Researcher: Let's begin with the sequences.
Target, the mRNA interferase MazF from Desulfomicrobium: MIKRGDIFVMPFPFTDLKNAKVRPVLVLSSLPGNDCIVCMLTTQPSRSQYAVPLSPNDTKNAAVRPGLIRVDRIVTCEDRIFLKKIDELKPDKLQETLDATKTVFD
Binder, the starting nanobody: QVQLQESGGGLVQAGGSLRLSCVASGRPFSNNVMVWFRQAPGKERKFVAAIVEEKERYAESVKGRFTISRDNAKNTVHLQMNSLKPEDTAVYYCHSYPLNDRGNYWGKGTQVTVSS

Researcher: Where does the nanobody sit?

Modeller: On a mixed surface. Framework residue F37 lies against the target's P11, A20 and K21, and F47 against its P11 and I81. In CDR2, E53 forms a salt bridge with the target's K84, while R57 hydrogen-bonds to the backbone of its R80 and F82. In CDR3, Y97 covers the target's V9 and V22, and R102 reaches its A63 and R65. Residues are counted sequentially along each chain. The poses and the binding effects alike are a model's calculations, not measurements.

Researcher: The first candidate combines V35I, R57K and R102G. What is at stake?

Modeller: V35 only brushes the target's V22 and L83. R57 holds the backbone of R80 and F82 and touches L83; R102 hydrogen-bonds to the backbone of A63 and lies along R65. Together the changes are computed to be unfavorable, so the starting design remains the reference. I35 gains firmer contact with V22 and K57 keeps its backbone bonds, but G102, with no side chain, loses A63. That may contribute, though the three changes aren't separated.

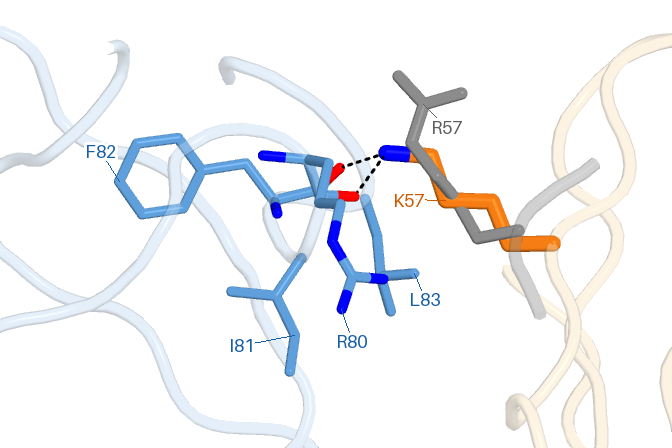
R57K near the target's R80, I81, F82 and L83, with the old side chain gray, the new one orange and the target's residues blue. In every panel, a dashed line is a polar contact in that particular model; some don't hold up in repeat predictions, and the text doesn't count them.

Researcher: Next, V35M, L99D and D101H on the same reference?

Modeller: V35 still makes only light contact, L99 rests on the target's K84, and D101 comes just within reach of R65. This is a large predicted loss, and the reference stands. The model finds no pose it trusts, so there are no new contacts to read. D101H does remove a negative charge near the positive R65, which may hurt, but the blame can't be assigned.

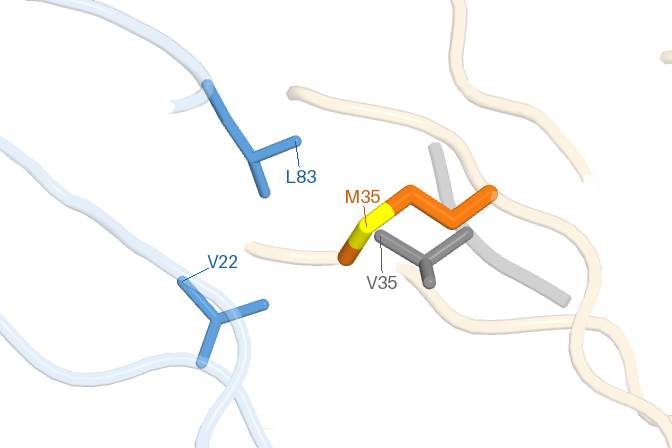
V35M beside the target's V22 and L83.

Researcher: What about R102Q alone?

Modeller: R102 bonds to the backbone of the target's A63 and lies against A63 and R65. The change is computed to be favorable, and R102Q enters the reference. Q102 keeps the hydrogen bond to A63. A likely reason is that neutral Q preserves this polar link without setting a positive charge beside the target's own R65.

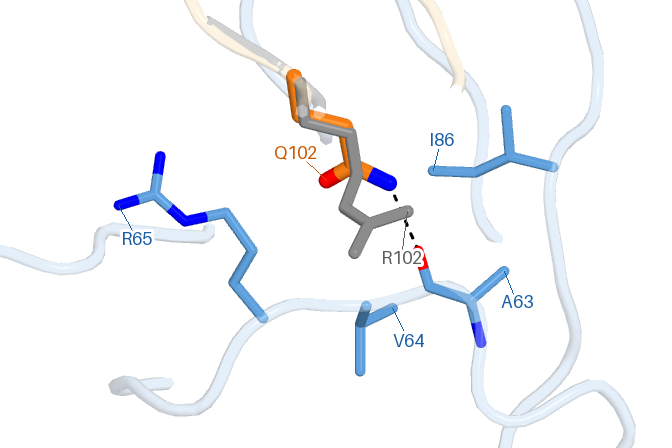
R102Q near the target's A63, V64, R65 and I86.

Researcher: Now A50D, L99H and N104H, with Q102 in place?

Modeller: A50 sits against the target's L83 and L99 against K84, while N104 touches K21 and hydrogen-bonds to the backbone of V22. The trio is computed to be strongly unfavorable, and the reference is unchanged. No dependable pose emerges. A charged D50 facing greasy L83 is a plausible problem, but not an isolated one.

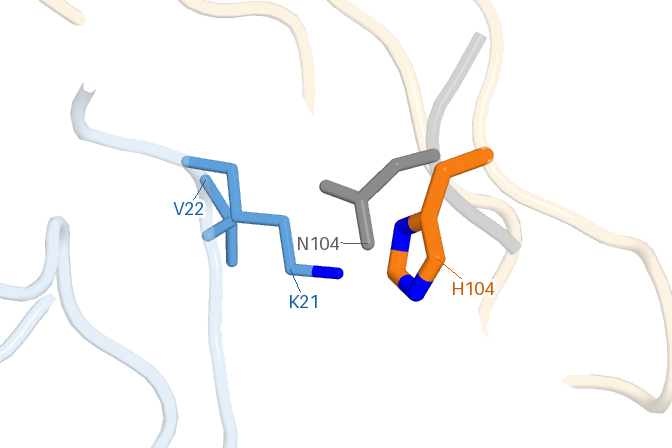
N104H laid onto the earlier design's pose, near the target's K21 and V22.

Researcher: And V33L, R57I and Q102E?

Modeller: V33 grazes the target's L83, R57 holds the backbone of R80 and F82, and Q102 bonds to that of A63. Here too the predicted loss is large, and the reference holds. The modelled complex is too uncertain to describe. I57 cannot make R57's side-chain hydrogen bonds, which may matter, but the other two changes cloud the picture.

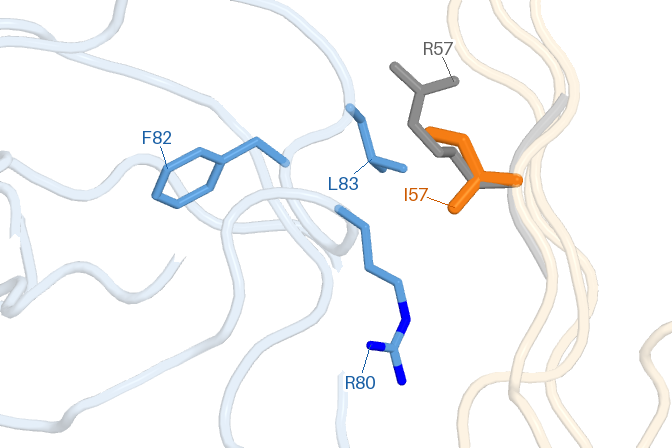
R57I laid onto the earlier design's pose, near the target's R80, F82 and L83.

Researcher: Could E53D, R57K and Q102L do better?

Modeller: E53 is the salt-bridge partner of the target's K84; R57 and Q102 have the backbone bonds just described. The combination is computed to be unfavorable, though not drastically, and it is set aside. D53 keeps the salt bridge and K57 keeps its bonds to R80 and F82. L102 instead trades the A63 bond for contact with V64 and R65, and N104 loses K21. The missing polar link at 102 may be part of the cost.

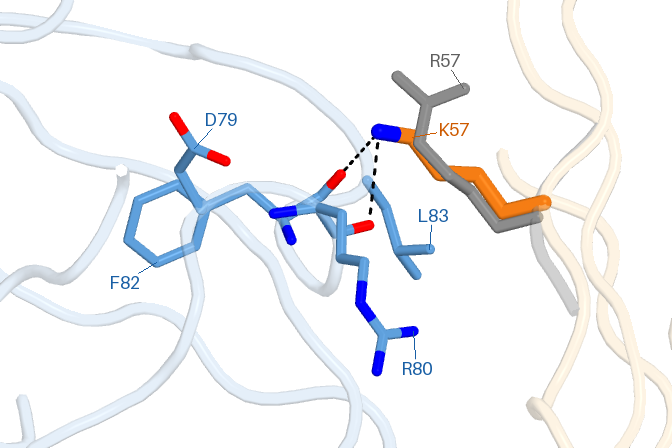
R57K near the target's D79, R80, F82 and L83.

Researcher: The next candidate carries R57L, D101E and G103E. What do those positions do?

Modeller: R57 bonds to the backbone of R80 and F82 and touches L83, D101 skims R65, and G103 has no steady contact. The set brings a predicted gain, and all three changes join Q102 in the reference. L57 now covers the target's P11, I81 and L83, and E103 forms a salt bridge with R65. Elsewhere, K46 pairs with D16. Greasy contact and opposite charges both suit these neighbors, but the gain belongs to the set, not to any one change.

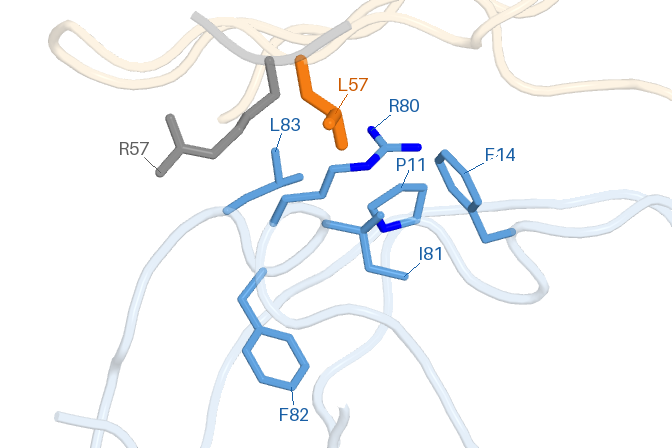
R57L among the target's P11, F14, R80, I81, F82 and L83.

Researcher: From that reference, E53D, K55V and E101D?

Modeller: E53 pairs with the target's K84. K55 now hydrogen-bonds to the backbone of R80 and F82, where R57 used to, and E101 lightly touches R65. The result is a large predicted loss, so the reference keeps its residues. The pose is not reliable. V55 has no polar group to replace K55's bonds, a possible reason among three changes.

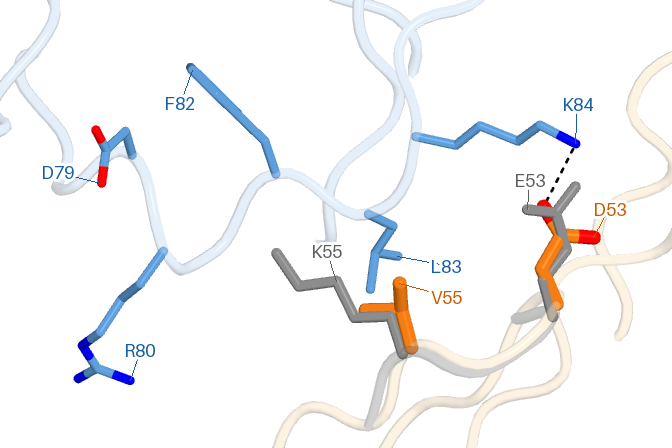
K55V and E53D near the target's D79, R80, F82, L83 and K84.

Researcher: Then V33I, Y97I and L99Y?

Modeller: V33 lightly meets the target's V9, V22 and L83; Y97 lies on V9 and V22; L99 touches V9 and K84. This candidate is computed to be strongly unfavorable, and nothing is carried over. The model offers no trustworthy placement. I97 gives up an aromatic ring, but its share of the loss is unknown.

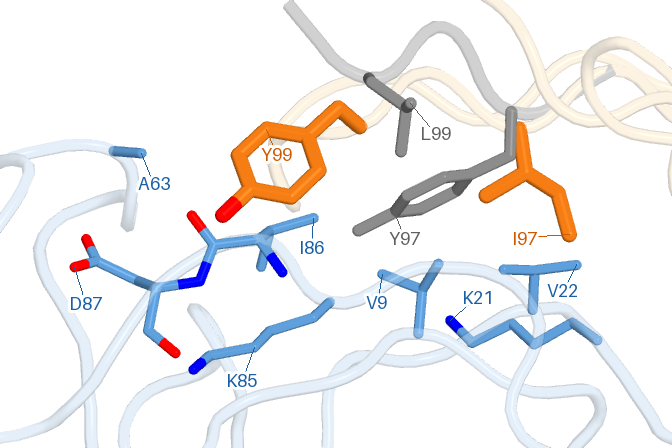
L99Y and Y97I laid onto the earlier design's pose, near the target's V9, K21, V22, A63, K85, I86 and D87.

Researcher: How about K55L, L57A and Y97F?

Modeller: K55 holds the backbone of R80 and F82, L57 covers P11, I81 and L83, and Y97 rests on V9 and V22. Again a large loss is predicted, and the reference remains. With no settled pose, only chemistry is left to go on: L55 cannot form K55's hydrogen bonds, and A57 offers far less greasy surface than L57. Either could contribute.

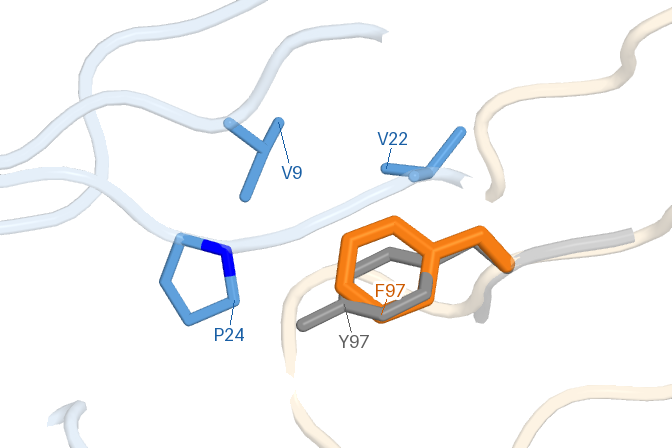
Y97F laid onto the earlier design's pose, near the target's V9, V22 and P24.

Researcher: Does a bigger ring help, in Y97W with L99G and Q102D?

Modeller: Y97 covers V9 and V22, and L99 touches V9 and K84. Q102 bonds to the backbone of A63, and its own backbone bonds to R65. Computed together, the changes are strongly unfavorable, so the reference stays. W97 keeps both valines and adds I86, yet G99 only grazes A63, D102 turns to T43, and E53 loses K84. The small G99 probably gives up useful contact, but the parts aren't tested separately.

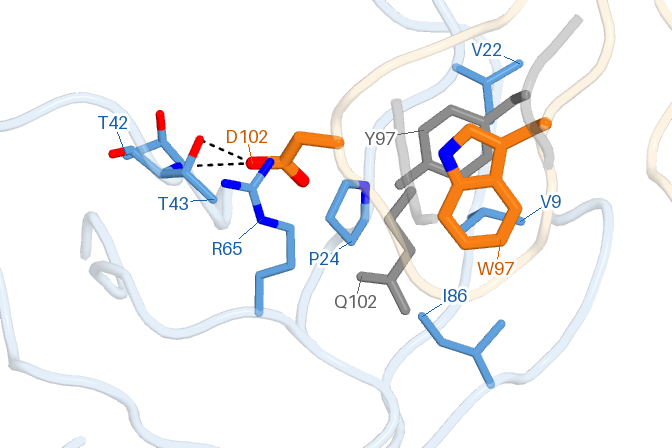
Q102D and Y97W near the target's V9, V22, P24, T42, T43, R65 and I86.

Researcher: Next, L57I, Y58W and E103D?

Modeller: L57 sits on P11, I81 and L83, Y58 just meets R80, and E103 pairs with R65. A large predicted loss follows, and the reference is kept. I57 retains all three contacts, so they don't explain the result. D103 is shorter and no longer forms the salt bridge, while K55 loses its bond to R80 and Q102 its bond to A63. Those losses fit the outcome without showing which change causes them.

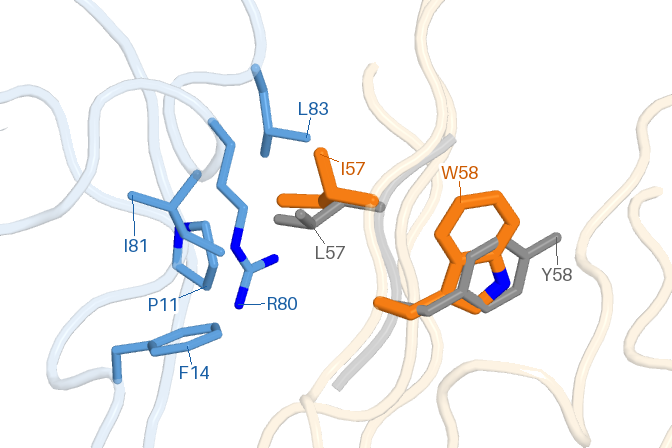
L57I and Y58W near the target's P11, F14, R80, I81 and L83.

Researcher: And E53H, H95M and Y97S?

Modeller: E53 pairs with K84, H95 touches V22, and Y97 covers V9 and V22. The trio is computed to be strongly unfavorable, leaving the reference as it is. No pose is secure enough to interpret. H53 lacks E53's negative charge and S97 lacks the ring, so either may be costly.

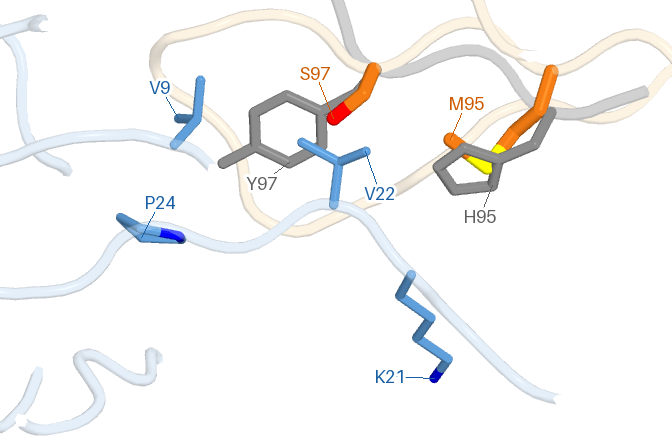
Y97S and H95M near the target's V9, K21, V22 and P24.

Researcher: What does L57V do alone?

Modeller: L57 lies on P11, I81 and L83. The change is computed to be neutral, so L57 stays in the reference. V57 keeps I81 and L83 but gives up P11. F47 gains I81, while R45 loses N19. Both side chains are greasy, which probably explains the tolerance.

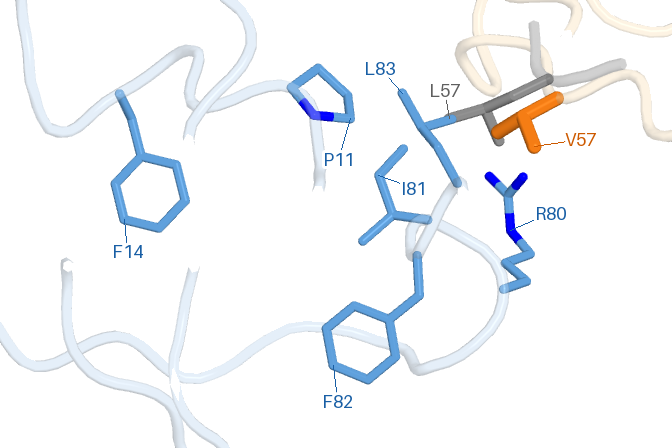
L57V near the target's P11, F14, R80, I81, F82 and L83.

Researcher: And K55Q alone?

Modeller: K55 hydrogen-bonds to the backbone of R80 and F82. A large loss is predicted for this single change, and K55 is retained. The pose can't be trusted, so lost contacts can't be confirmed. Q is polar but shorter and uncharged, which suggests that polarity alone isn't enough here.

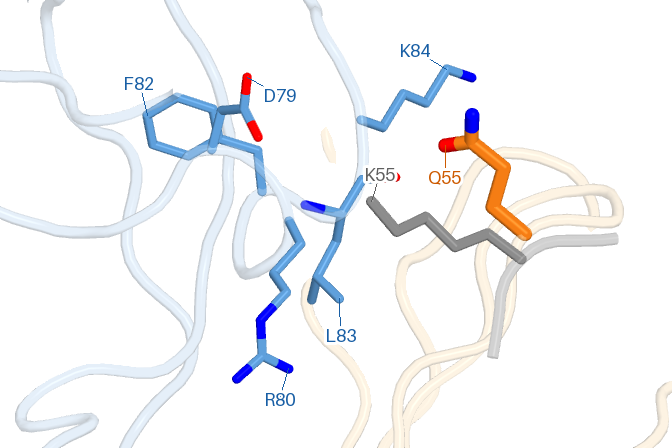
K55Q near the target's D79, R80, F82, L83 and K84.

Researcher: E101D alone?

Modeller: E101 only skims the target's R65. There is no meaningful predicted change, and the reference keeps E101. D101 skims R65 in the same way and carries the same charge, so little difference is to be expected.

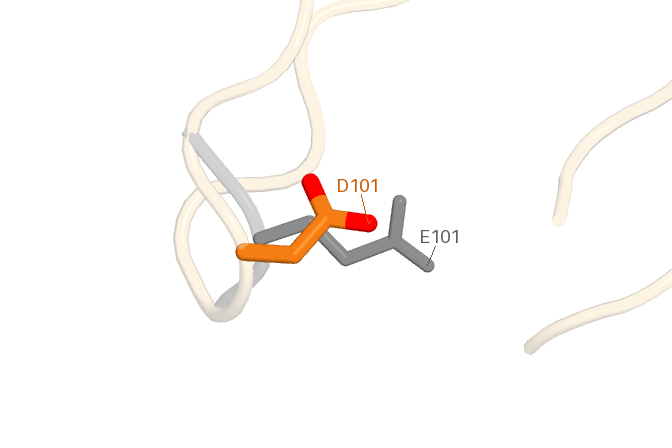
E101D, with no target residue close enough to be drawn.

Researcher: Can an aromatic serve at 102, with Q102Y alone?

Modeller: Q102 bonds to the backbone of A63, touches R65, and bonds to R65 through its own backbone. The change is computed to be strongly unfavorable; Q102 stays. Y102 still touches R65 but loses both hydrogen bonds, and N104 loses its bond to V22. The bulkier side chain probably disturbs this polar corner.

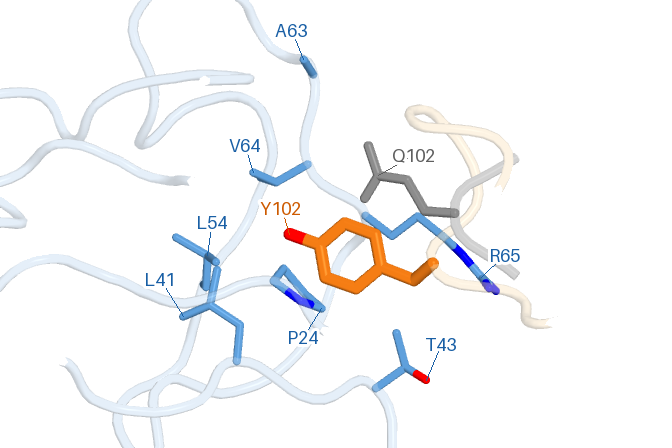
Q102Y near the target's P24, L41, T43, L54, A63, V64 and R65.

Researcher: Now V52M, Y58W and E103Q?

Modeller: V52 touches L83, Y58 grazes R80, and E103 pairs with R65. Overall the prediction is level, and the reference is unchanged. M52 adds contact with K84, and H95 gains a bond to the backbone of V22. Neutral Q103 loses the salt bridge, and E60 loses its own with R80. Gains and losses may offset one another.

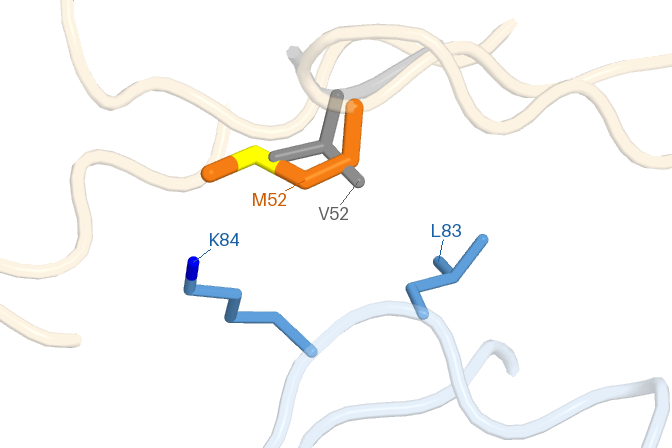
V52M near the target's L83 and K84.

Researcher: And Y97K alone?

Modeller: Y97 rests on the target's V9 and V22. A large loss is predicted, and Y97 is kept. K97 merely grazes V22, Q102 loses A63, and N104 loses both K21 and V22. A charged chain is a likely misfit against two greasy valines.

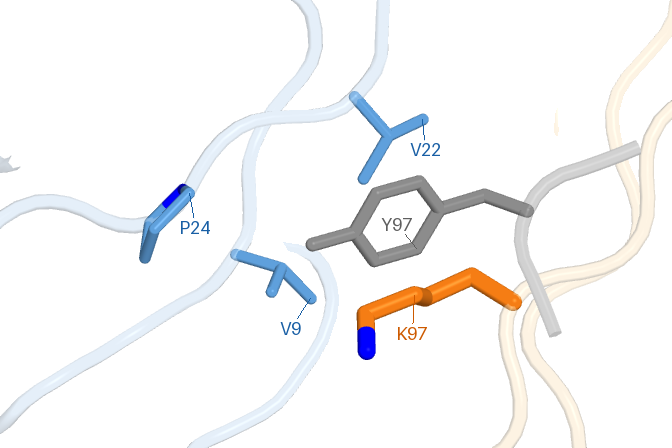
Y97K near the target's V9, V22 and P24.

Researcher: So which design leads overall?

Modeller: The one carrying R57L, D101E, R102Q and G103E, with a large predicted gain over the start. Its modelled interface earns only moderate confidence, and real binding is untested.
Leading binder: QVQLQESGGGLVQAGGSLRLSCVASGRPFSNNVMVWFRQAPGKERKFVAAIVEEKELYAESVKGRFTISRDNAKNTVHLQMNSLKPEDTAVYYCHSYPLNEQENYWGKGTQVTVSS

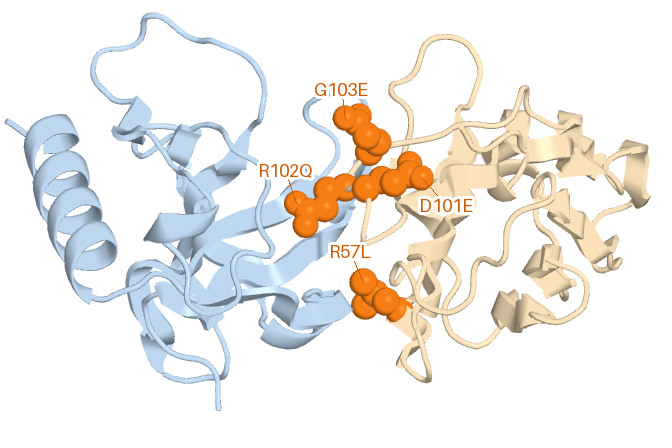
The whole complex, with the target pale blue, the binder pale orange and the side chains that differ from the start as orange spheres.

Researcher: What does this target want from a binder?

Modeller: The predictions favor an aromatic Y at 97 over the target's V9 and V22; K there is clearly poor, while F, W, I and S appear only in losing combinations. They favor K at 55 for the backbone of R80 and F82, since even Q fails alone. At 102 they favor Q, which is neutral and polar, bonding to A63 beside R65; R is less favorable and Y much worse. At 57, a greasy L or V suits P11, I81 and L83, though L's benefit was never isolated.

An acid at 53 suits the target's K84, and D keeps that salt bridge in one losing set. L99 is best left alone, as D, H, Y and G all sit in losing sets. An acid at 103 can pair with R65, but the level result with Q103 suggests that this isn't essential. At 101, D and E are interchangeable. What to avoid is charge against the valines, loss of the polar links at 55 and 102, and bulk at 102.